Student: The target is a transcriptional repressor from Eubacteriales: MEKKQNFSRKREAILETLKATKTHPTAEWVYEQLKPSFPDLSLGTVYRNLGRFKKNGTIITVAVVNGQERYDADVSPHSHFVCTHCGAVLDINMEFLGPEDSAKVSRMLGAKVESHQIVFRGLCAACAAECKTNQGA

The starting nanobody is: QVQLVESGGALVQPGGSLRLSCAASGFTSSIFLMRWYRQAPGKEREWVAGMFVSLDILSYEDSVKGRFTISRDDARNTVYLQMNSLKPEDTAVYYCNVLSSREYWGQGTQVTVSS

A model of the two together, with the target as the first chain:
């Protein structure tokens, strides 16, 4: 009874934490935010709940950076940029594809397109500037 | 423009009480975690108490349980820390922390407990 209620409260807290932040956090960051409120919280419980949320479409994985998944509770259409040097994950609040593009892919494959995700990868402004400076050294 | 303003820090004798306030303003997103941290001289900042607003979960560091109470005034977006039975070990700068769309910190308020 008590374990079942605490598990449900932990699950709700994990989701609310993801909804609060716009930093595209890792599972470990979520764990660190909640550990004080739930002293018996394990990282394994965090991972299991994130898996549940991914399966039911409540969250998405937007990138993998240094072997760690980055999550977003904003499942509305938008795009991301990943800095391959520093690992920053940035929102791009622009639509690059429309229904025509999805329809085209569906015709090409004889398939039903249900979603898409666009991720740009490269160097962020700071890392790109640092790279130019270091070339002169 | 988001602001967190702590107040209520003072010098008190052991066994005394204080009530800290943190007035939160300028938020356009819901506030869902309201927390108090403290930092004693020469020590790292430590979590003291927290409120998970939407789930009505209150939590406390073991050393303050039964002495400190976190609460809030929903109408004013103000969180309070009622501190009773104060000890010299509670001497610290107390910081308000809010998690909304981002994490925000106040500037801190000094609490000193000495005879």
């Amino acid at each position: 009874m008590e374990k079942k209620q605490n598990f449900s409260r932990k699950r709700e807290a994990i989701l609310e934490t993801l909804k609060a932040t716009k930093t595209h956090p890792t599972a470990e960051w979520v764990y660190e935010q909640l550990k004080p409120s739930f002293p018996d919280l394990s990282l394994g419980t965090v991972y299991r709940n994130l898996g549940r949320f991914k399966k039911n479409g409540t969250i998405i994985t937007v990138a993998v950076v240094n072997g760690q998944e980055r999550y977003d509770a904003d499942v509305s259409p938008h795009s991301h940029f990943v800095c391959t040097h520093c690992g920053a994950v940035l929102d791009i609040n622009m639509e690059f594809l429309g229904p025509e593009d999805s329809a085209k892919v569906s015709r090409m494959l004889g398939a039903k397109v249900e979603s898409h995700q666009i991720v740009f990868r490269g160097l962020c402004a700071a890392c790109a500037a640092e790279c130019k400076t270091n070339q002169g050294a | 423009q988001v602001q967190l303003v702590e107040s209520g820090g003072a010098l008190v004798q052991p066994g005394g009480s204080l009530r800290l306030s943190c007035a939160a303003s300028g938020f356009t997103s819901s506030i869902f975690l309201m927390r108090w941290y403290r930092q004693a001289p020469g020590k790292e900042r430590e979590w003291v108490a927290g409120m998970f607003v939407s789930l009505d979960i209150l939590s406390y560091e073991d050393s303050v349980k039964g002495r400190f109470t976190i609460s809030r005034d929903d109408a004013r977006n103000t969180v309070y820390l009622q501190m009773n039975s104060l000890k010299p070990e509670d001497t610290a700068v107390y910081y308000c922390n809010v998690l909304s769309s981002r994490e925000y910190w106040g500037q801190g308020t000094q609490v000193t407990v000495s005879s």

Tutor: Every structure and binding effect here comes from computed models of the complex, not from measurement.

Student: Numbering each chain sequentially, what does the binder's Phe32→Lys/Ile57→Trp do?

Tutor: The predicted effect is negative. In the starting design, Phe32 in CDR1 rests against the target's helical Glu16, Thr17 and Ala20, while Ile57 in CDR2 meets target Arg9 and Phe38. The variant cannot be placed reliably, so neither replacement can be singled out.

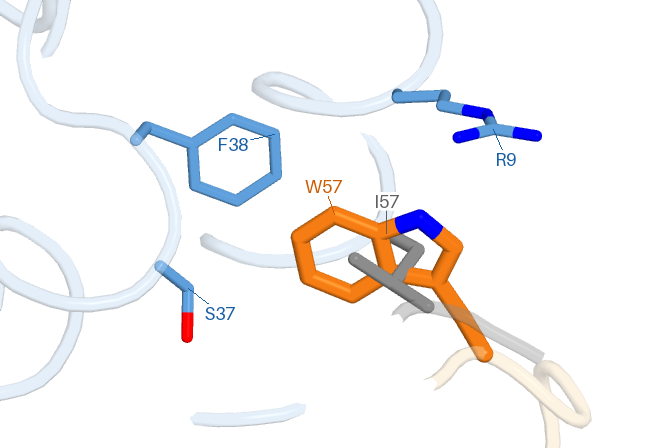
Ile57→Trp is shown near target Arg9 and Phe38, with the old side chain gray, the new one orange and target residues blue. Each close-up shows one of several predicted models, with close polar atoms joined by dashes; a bond that most other predictions lack is treated as absent in the text.

Student: How does Phe52→Tyr fare?

Tutor: Predicted binding is weaker, so the start remains the running best. Phe52 in CDR2 lies against target Ala13, Glu16 and Leu34. An added hydroxyl may be awkward in that partly nonpolar patch, though the variant's position is too uncertain to tell.

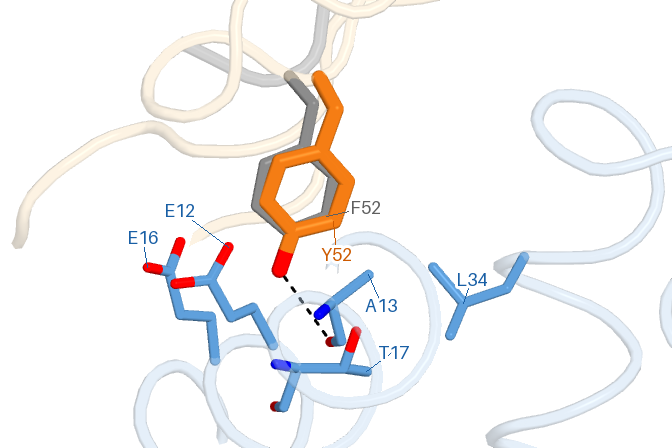
Phe52→Tyr is shown with target Ala13, Glu16 and Leu34.

Student: What about Phe52→Ile/Ser100→Gly?

Tutor: The modelled interface improves, and both replacements are carried forward. Ile52 contacts target Ser37 and Phe38 instead of the ring's old partners, and binder Ser59 gains a hydrogen bond to Ser37. Position 100 in CDR3 only grazes target Ala20 and Thr21, before and after. A smaller hydrophobic side chain, a more flexible loop or both could be responsible.

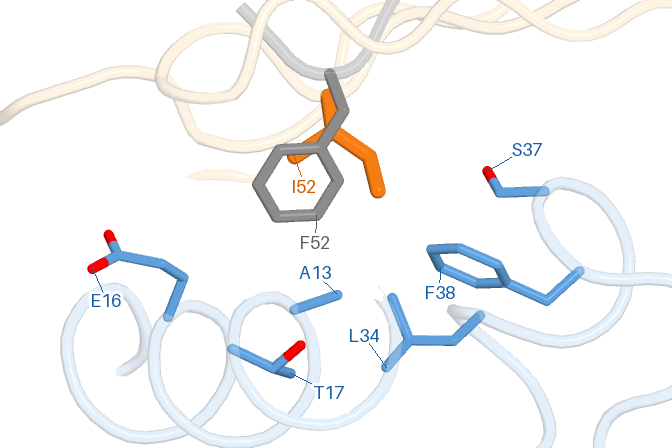
Phe52→Ile is shown with target Ala13, Leu34, Ser37 and Phe38.

Student: And Phe32→Tyr/Ser59→Asp?

Tutor: The calculation strongly disfavors it and finds no dependable binding arrangement. In the running best, Phe32 contacts target Glu16, Thr17, Ala20 and Leu34, and Ser59 in CDR2 bonds to target Ser37. The new hydroxyl or the new charge might disturb these sites.

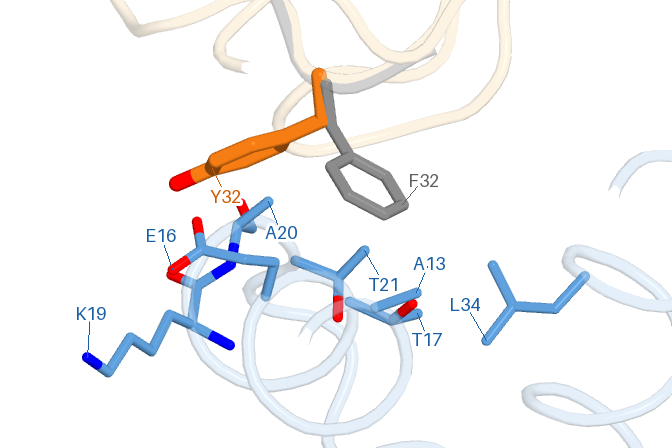
Phe32→Tyr is laid onto the earlier design's pose, near target Glu16, Thr17, Ala20 and Leu34.

Student: What happens with Ser59→Asn/Leu99→Trp?

Tutor: Predicted binding is much weaker. Both replacements add bulk, one where Ser59 meets target Ser37, the other where Leu99 in CDR3 meets target Trp29 and Gln33. Crowding is plausible, but the new contacts are unresolved.

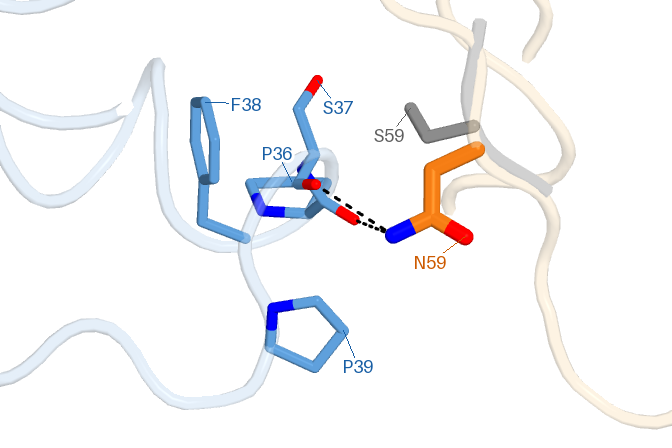
Ser59→Asn is shown with target Pro36, Ser37 and Phe38.

Student: What does Ser101→Gly do?

Tutor: Its predicted effect is positive, and it joins the running best. Ser101 in CDR3 only brushes target Ala20, Thr21 and Lys22, whereas Gly101 forms backbone-to-backbone hydrogen bonds with Ala20 and Lys22. Binder Leu99 also reaches Ala20, although Ser59 loses its bond to target Ser37. Glycine's small size and flexibility probably let the main chains pair more closely.

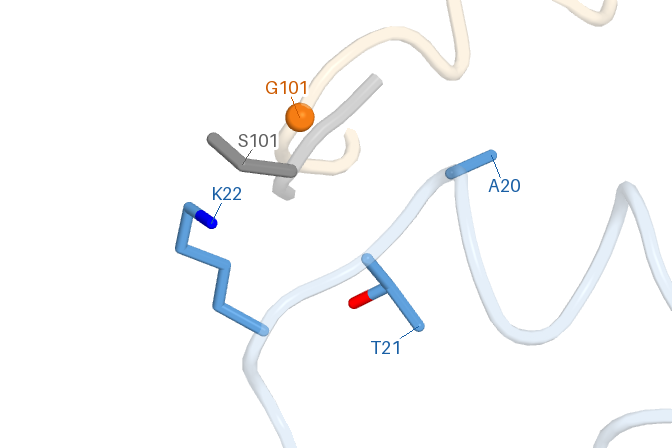
Ser101→Gly is shown with target Ala20, Thr21 and Lys22.

Student: How does the trial of Ser59→Leu turn out?

Tutor: The modelled interface deteriorates sharply, leaving no trustworthy placement. Ser59 now makes only light contact with target Pro36 and Ser37, so lost contacts hardly explain this. The spot may simply need a small, polar residue.

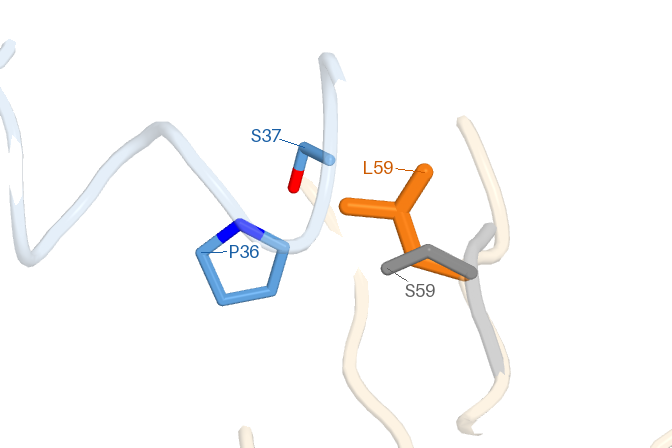
Ser59→Leu is laid onto the earlier design's pose, beside target Pro36 and Ser37.

Student: What about Phe32→Tyr/Gly100→Ser?

Tutor: The predicted effect is strongly negative. Phe32 nestles against target Ala13, Glu16, Thr17, Ala20 and Leu34, but Tyr32 keeps only Ala20. Position 100 skims Ala20 either way, and binder Ser59 regains its bond to target Ser37. Lost packing at 32 looks the likelier cause, though this pair does not isolate it.

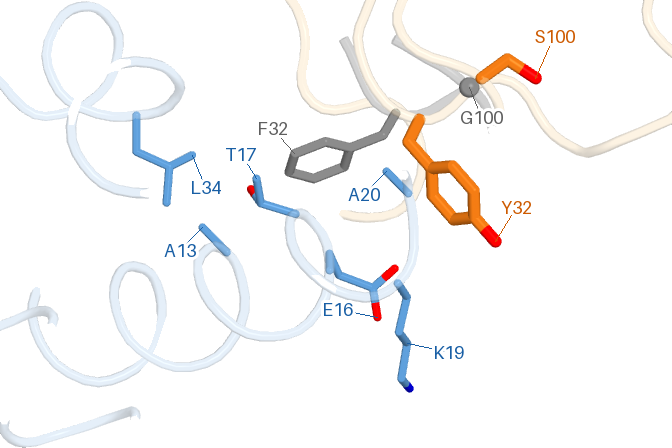
Phe32→Tyr/Gly100→Ser is shown with target Ala13, Glu16, Thr17, Ala20 and Leu34.

Student: And Phe32→Tyr/Gly101→Asp?

Tutor: It is disfavored by the calculation. Tyr32 hydrogen-bonds to target Thr17 and the backbone of Ala13, but no longer reaches Leu34. Asp101 keeps the backbone bond to target Lys22 and adds one to Thr21, while the bond to Ala20 goes, as does binder Leu99's contact there. The new hydrogen bonds apparently do not repay those losses.

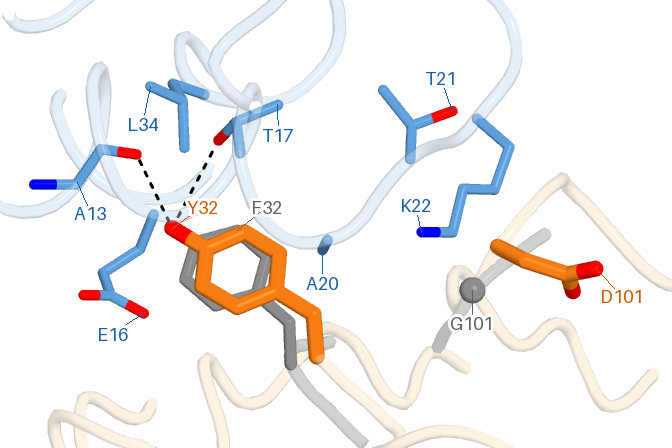
Phe32→Tyr/Gly101→Asp is shown with target Ala13, Thr17, Ala20, Thr21 and Lys22.

Student: How does Phe32→Tyr/Leu55→Asn compare?

Tutor: Predicted binding is far weaker, and the complex is poorly defined. Besides altering the ring at 32, this puts a polar amide where Leu55 in CDR2 leans on target Glu12 and Ala13. Asparagine may cover that helix surface less well, but its share is unknown.

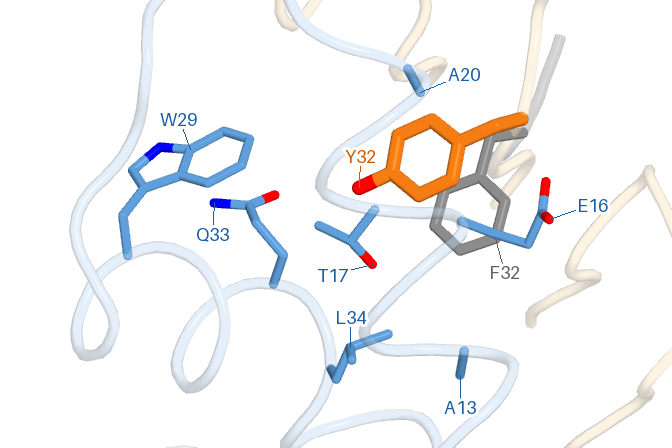
Phe32→Tyr is shown with target Ala13, Thr17, Ala20, Trp29 and Leu34.

Student: What comes of Arg35→Ser/Arg102→Ile?

Tutor: The modelled interface deteriorates greatly. Arg35 in CDR1 hydrogen-bonds to target Gln33, while Arg102 in CDR3 scarcely meets target Ala20. Serine is probably too short to reach Gln33, although there is no credible pose to confirm it.

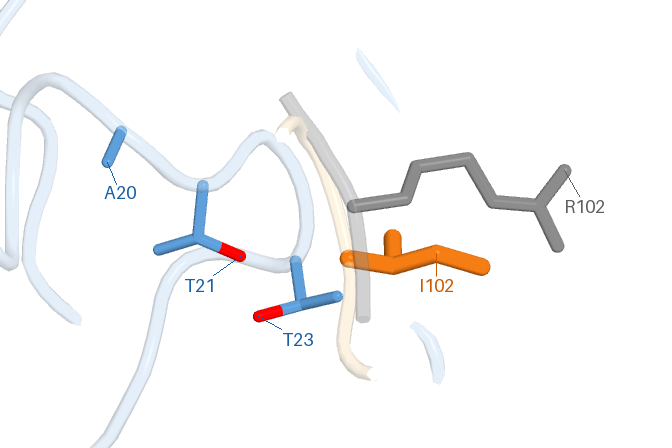
Arg102→Ile is shown with target Ala20, Thr21 and Thr23.

Student: And Leu33→Val/Gly101→Pro?

Tutor: That pair is heavily disfavored by the calculation, with no settled placement. Leu33 in CDR1 only grazes target Gln33, but Gly101 pairs with the target backbone at Ala20 and Lys22. Proline lacks an amide hydrogen and restricts the main chain, so it could well break that pairing.

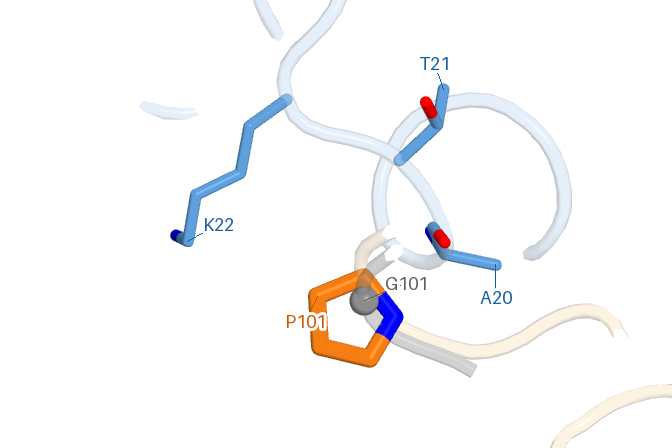
Gly101→Pro is laid onto the earlier design's pose, beside target Ala20, Thr21 and Lys22.

Student: What does Phe32→Tyr do alone?

Tutor: Predicted binding is much weaker. Tyr32 retains target Glu16 and Ala20 but loses Ala13, Thr17 and Leu34. At target Ser37, binder Ser59 gains a hydrogen bond and Ile52 loses contact. One hydroxyl is enough to do the damage, perhaps because the longer, more polar side chain cannot sit as phenylalanine does.

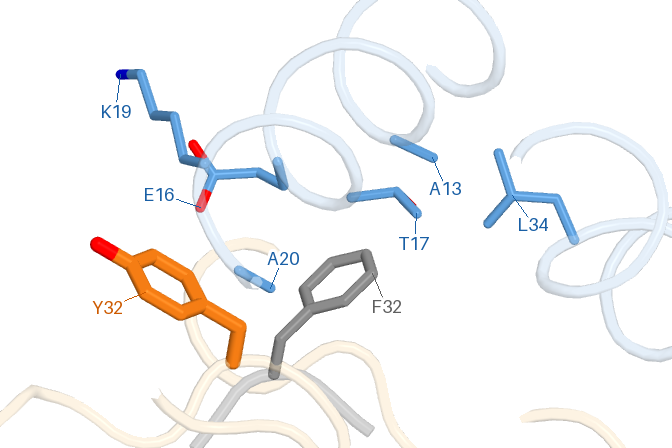
Phe32→Tyr is shown with target Ala13, Glu16, Thr17, Ala20 and Leu34.

Student: How about Ile57→Asp/Arg102→Ile?

Tutor: The predicted effect is large and negative. Aspartate might seem a partner for target Arg9, but it removes the nonpolar surface that Ile57 offers to Arg9 and Phe38. Binder Arg102 has little contact to lose, yet with the pose uncertain, either replacement could contribute.

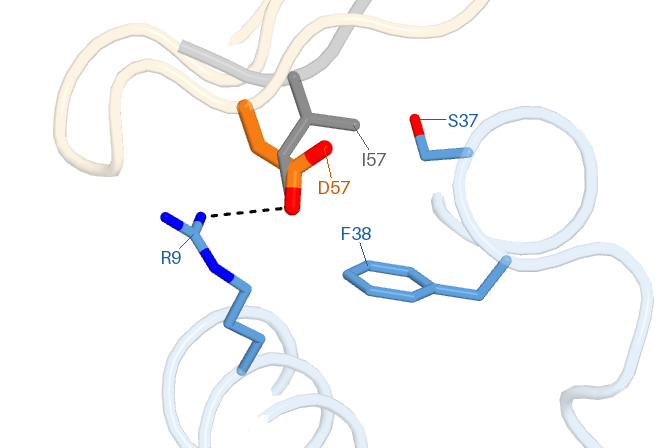
Ile57→Asp is shown with target Arg9, Ser37 and Phe38.

Student: What happens with Phe32→His/Arg102→Val?

Tutor: The modelled interface deteriorates. His32 hydrogen-bonds to target Glu16 and touches Ala20, giving up the rest of phenylalanine's footprint, and Val102 finds no lasting partner. Target Ser37 again trades binder Ile52 for Ser59. A polar ring seems a poor exchange for broad packing, though valine may also matter.

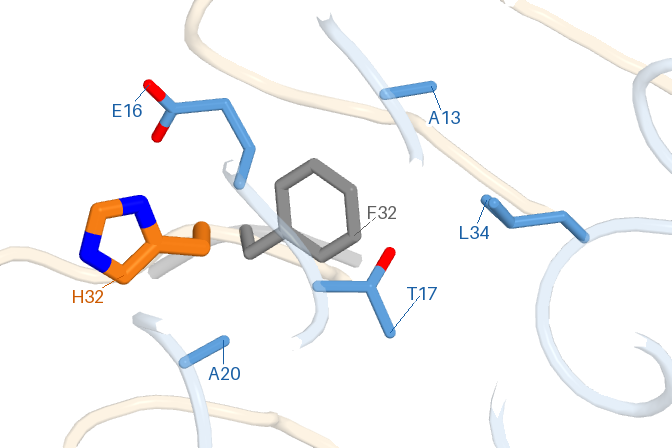
Phe32→His is shown with target Glu16, Thr17, Ala20 and Leu34.

Student: And Ile57→Val?

Tutor: Predicted binding is essentially unchanged, and the running best keeps Ile57. The shorter valine only brushes target Arg9 and Ser37, losing the close fit to Arg9 and Phe38. That fit therefore seems to contribute little.

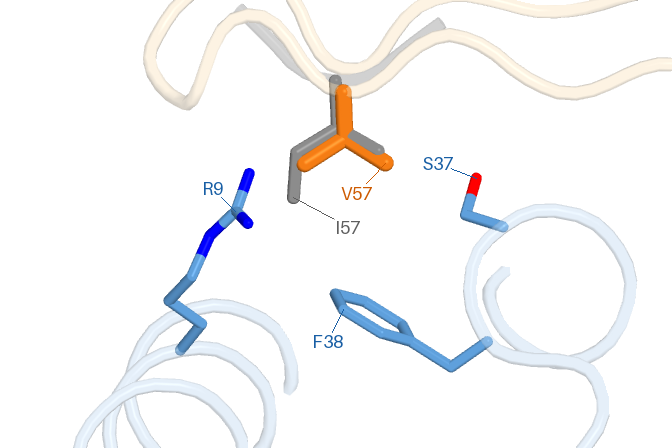
Ile57→Val is shown with target Arg9, Ser37 and Phe38.

Student: How does Phe32→Gly/Arg102→Tyr fare?

Tutor: The calculation favors it, and both replacements are kept. Gly32 has only faint contact with target Ala20, but Tyr102 lies against target Lys22 and Thr23, where arginine merely skimmed Ala20. Binder Ser29 gains a hydrogen bond to Lys22, while target Glu16 gains a bond from binder Ser54 and packing from Leu55. Ile52 loses target Ser37. Removing one ring may let the binder settle differently while the new ring grips the target loop, but neither replacement is tested alone.

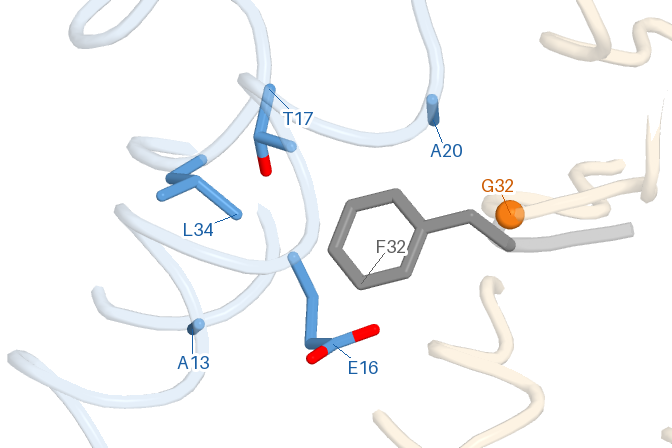
Phe32→Gly is shown with target Ala13, Glu16, Thr17, Ala20 and Leu34.

Student: Which design is best overall?

Tutor: The one carrying Phe32→Gly/Phe52→Ile/Ser100→Gly/Ser101→Gly/Arg102→Tyr, with a confidently modelled interface and much stronger predicted binding than the start: QVQLVESGGALVQPGGSLRLSCAASGFTSSIGLMRWYRQAPGKEREWVAGMIVSLDILSYEDSVKGRFTISRDDARNTVYLQMNSLKPEDTAVYYCNVLGGYEYWGQGTQVTVSS

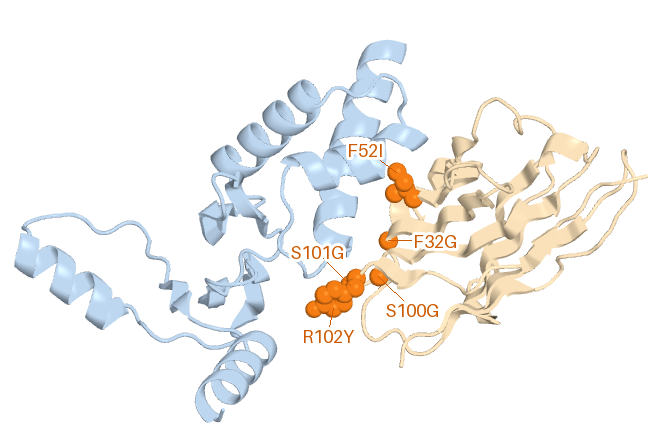
The whole final complex is shown with the target pale blue, the binder pale orange and the side chains that differ from the start as orange spheres.

Student: So what does this target want from a binder?

Tutor: The predictions favor a CDR3 that lies close along target residues 20 to 23. Glycine at 101 supplies backbone hydrogen bonds, an aromatic Tyr102 covers target Lys22 and Thr23, and an aliphatic Leu99 bridges target Ala20 and Trp29.

In CDR2, they favor medium aliphatic side chains: Ile52 against target Ala13 and Phe38, Leu55 against Glu12 and Glu16, and isoleucine or valine at 57 near Arg9. Framework Trp47 rests on target Pro36. Around these, binder Ser29, Ser54, Ser59 and the long Arg35 hydrogen-bond to target Lys22, Glu16, Ser37 and Gln33, respectively.

At binder position 32, the predictions accept phenylalanine, or glycine together with Tyr102. They argue most directly against tyrosine at 32 or 52 and leucine at 59. On evidence from paired replacements only, they also discourage lysine or histidine at 32, proline at 101, tryptophan at 57 or 99, aspartate at 57 or 59, and shortening Arg35.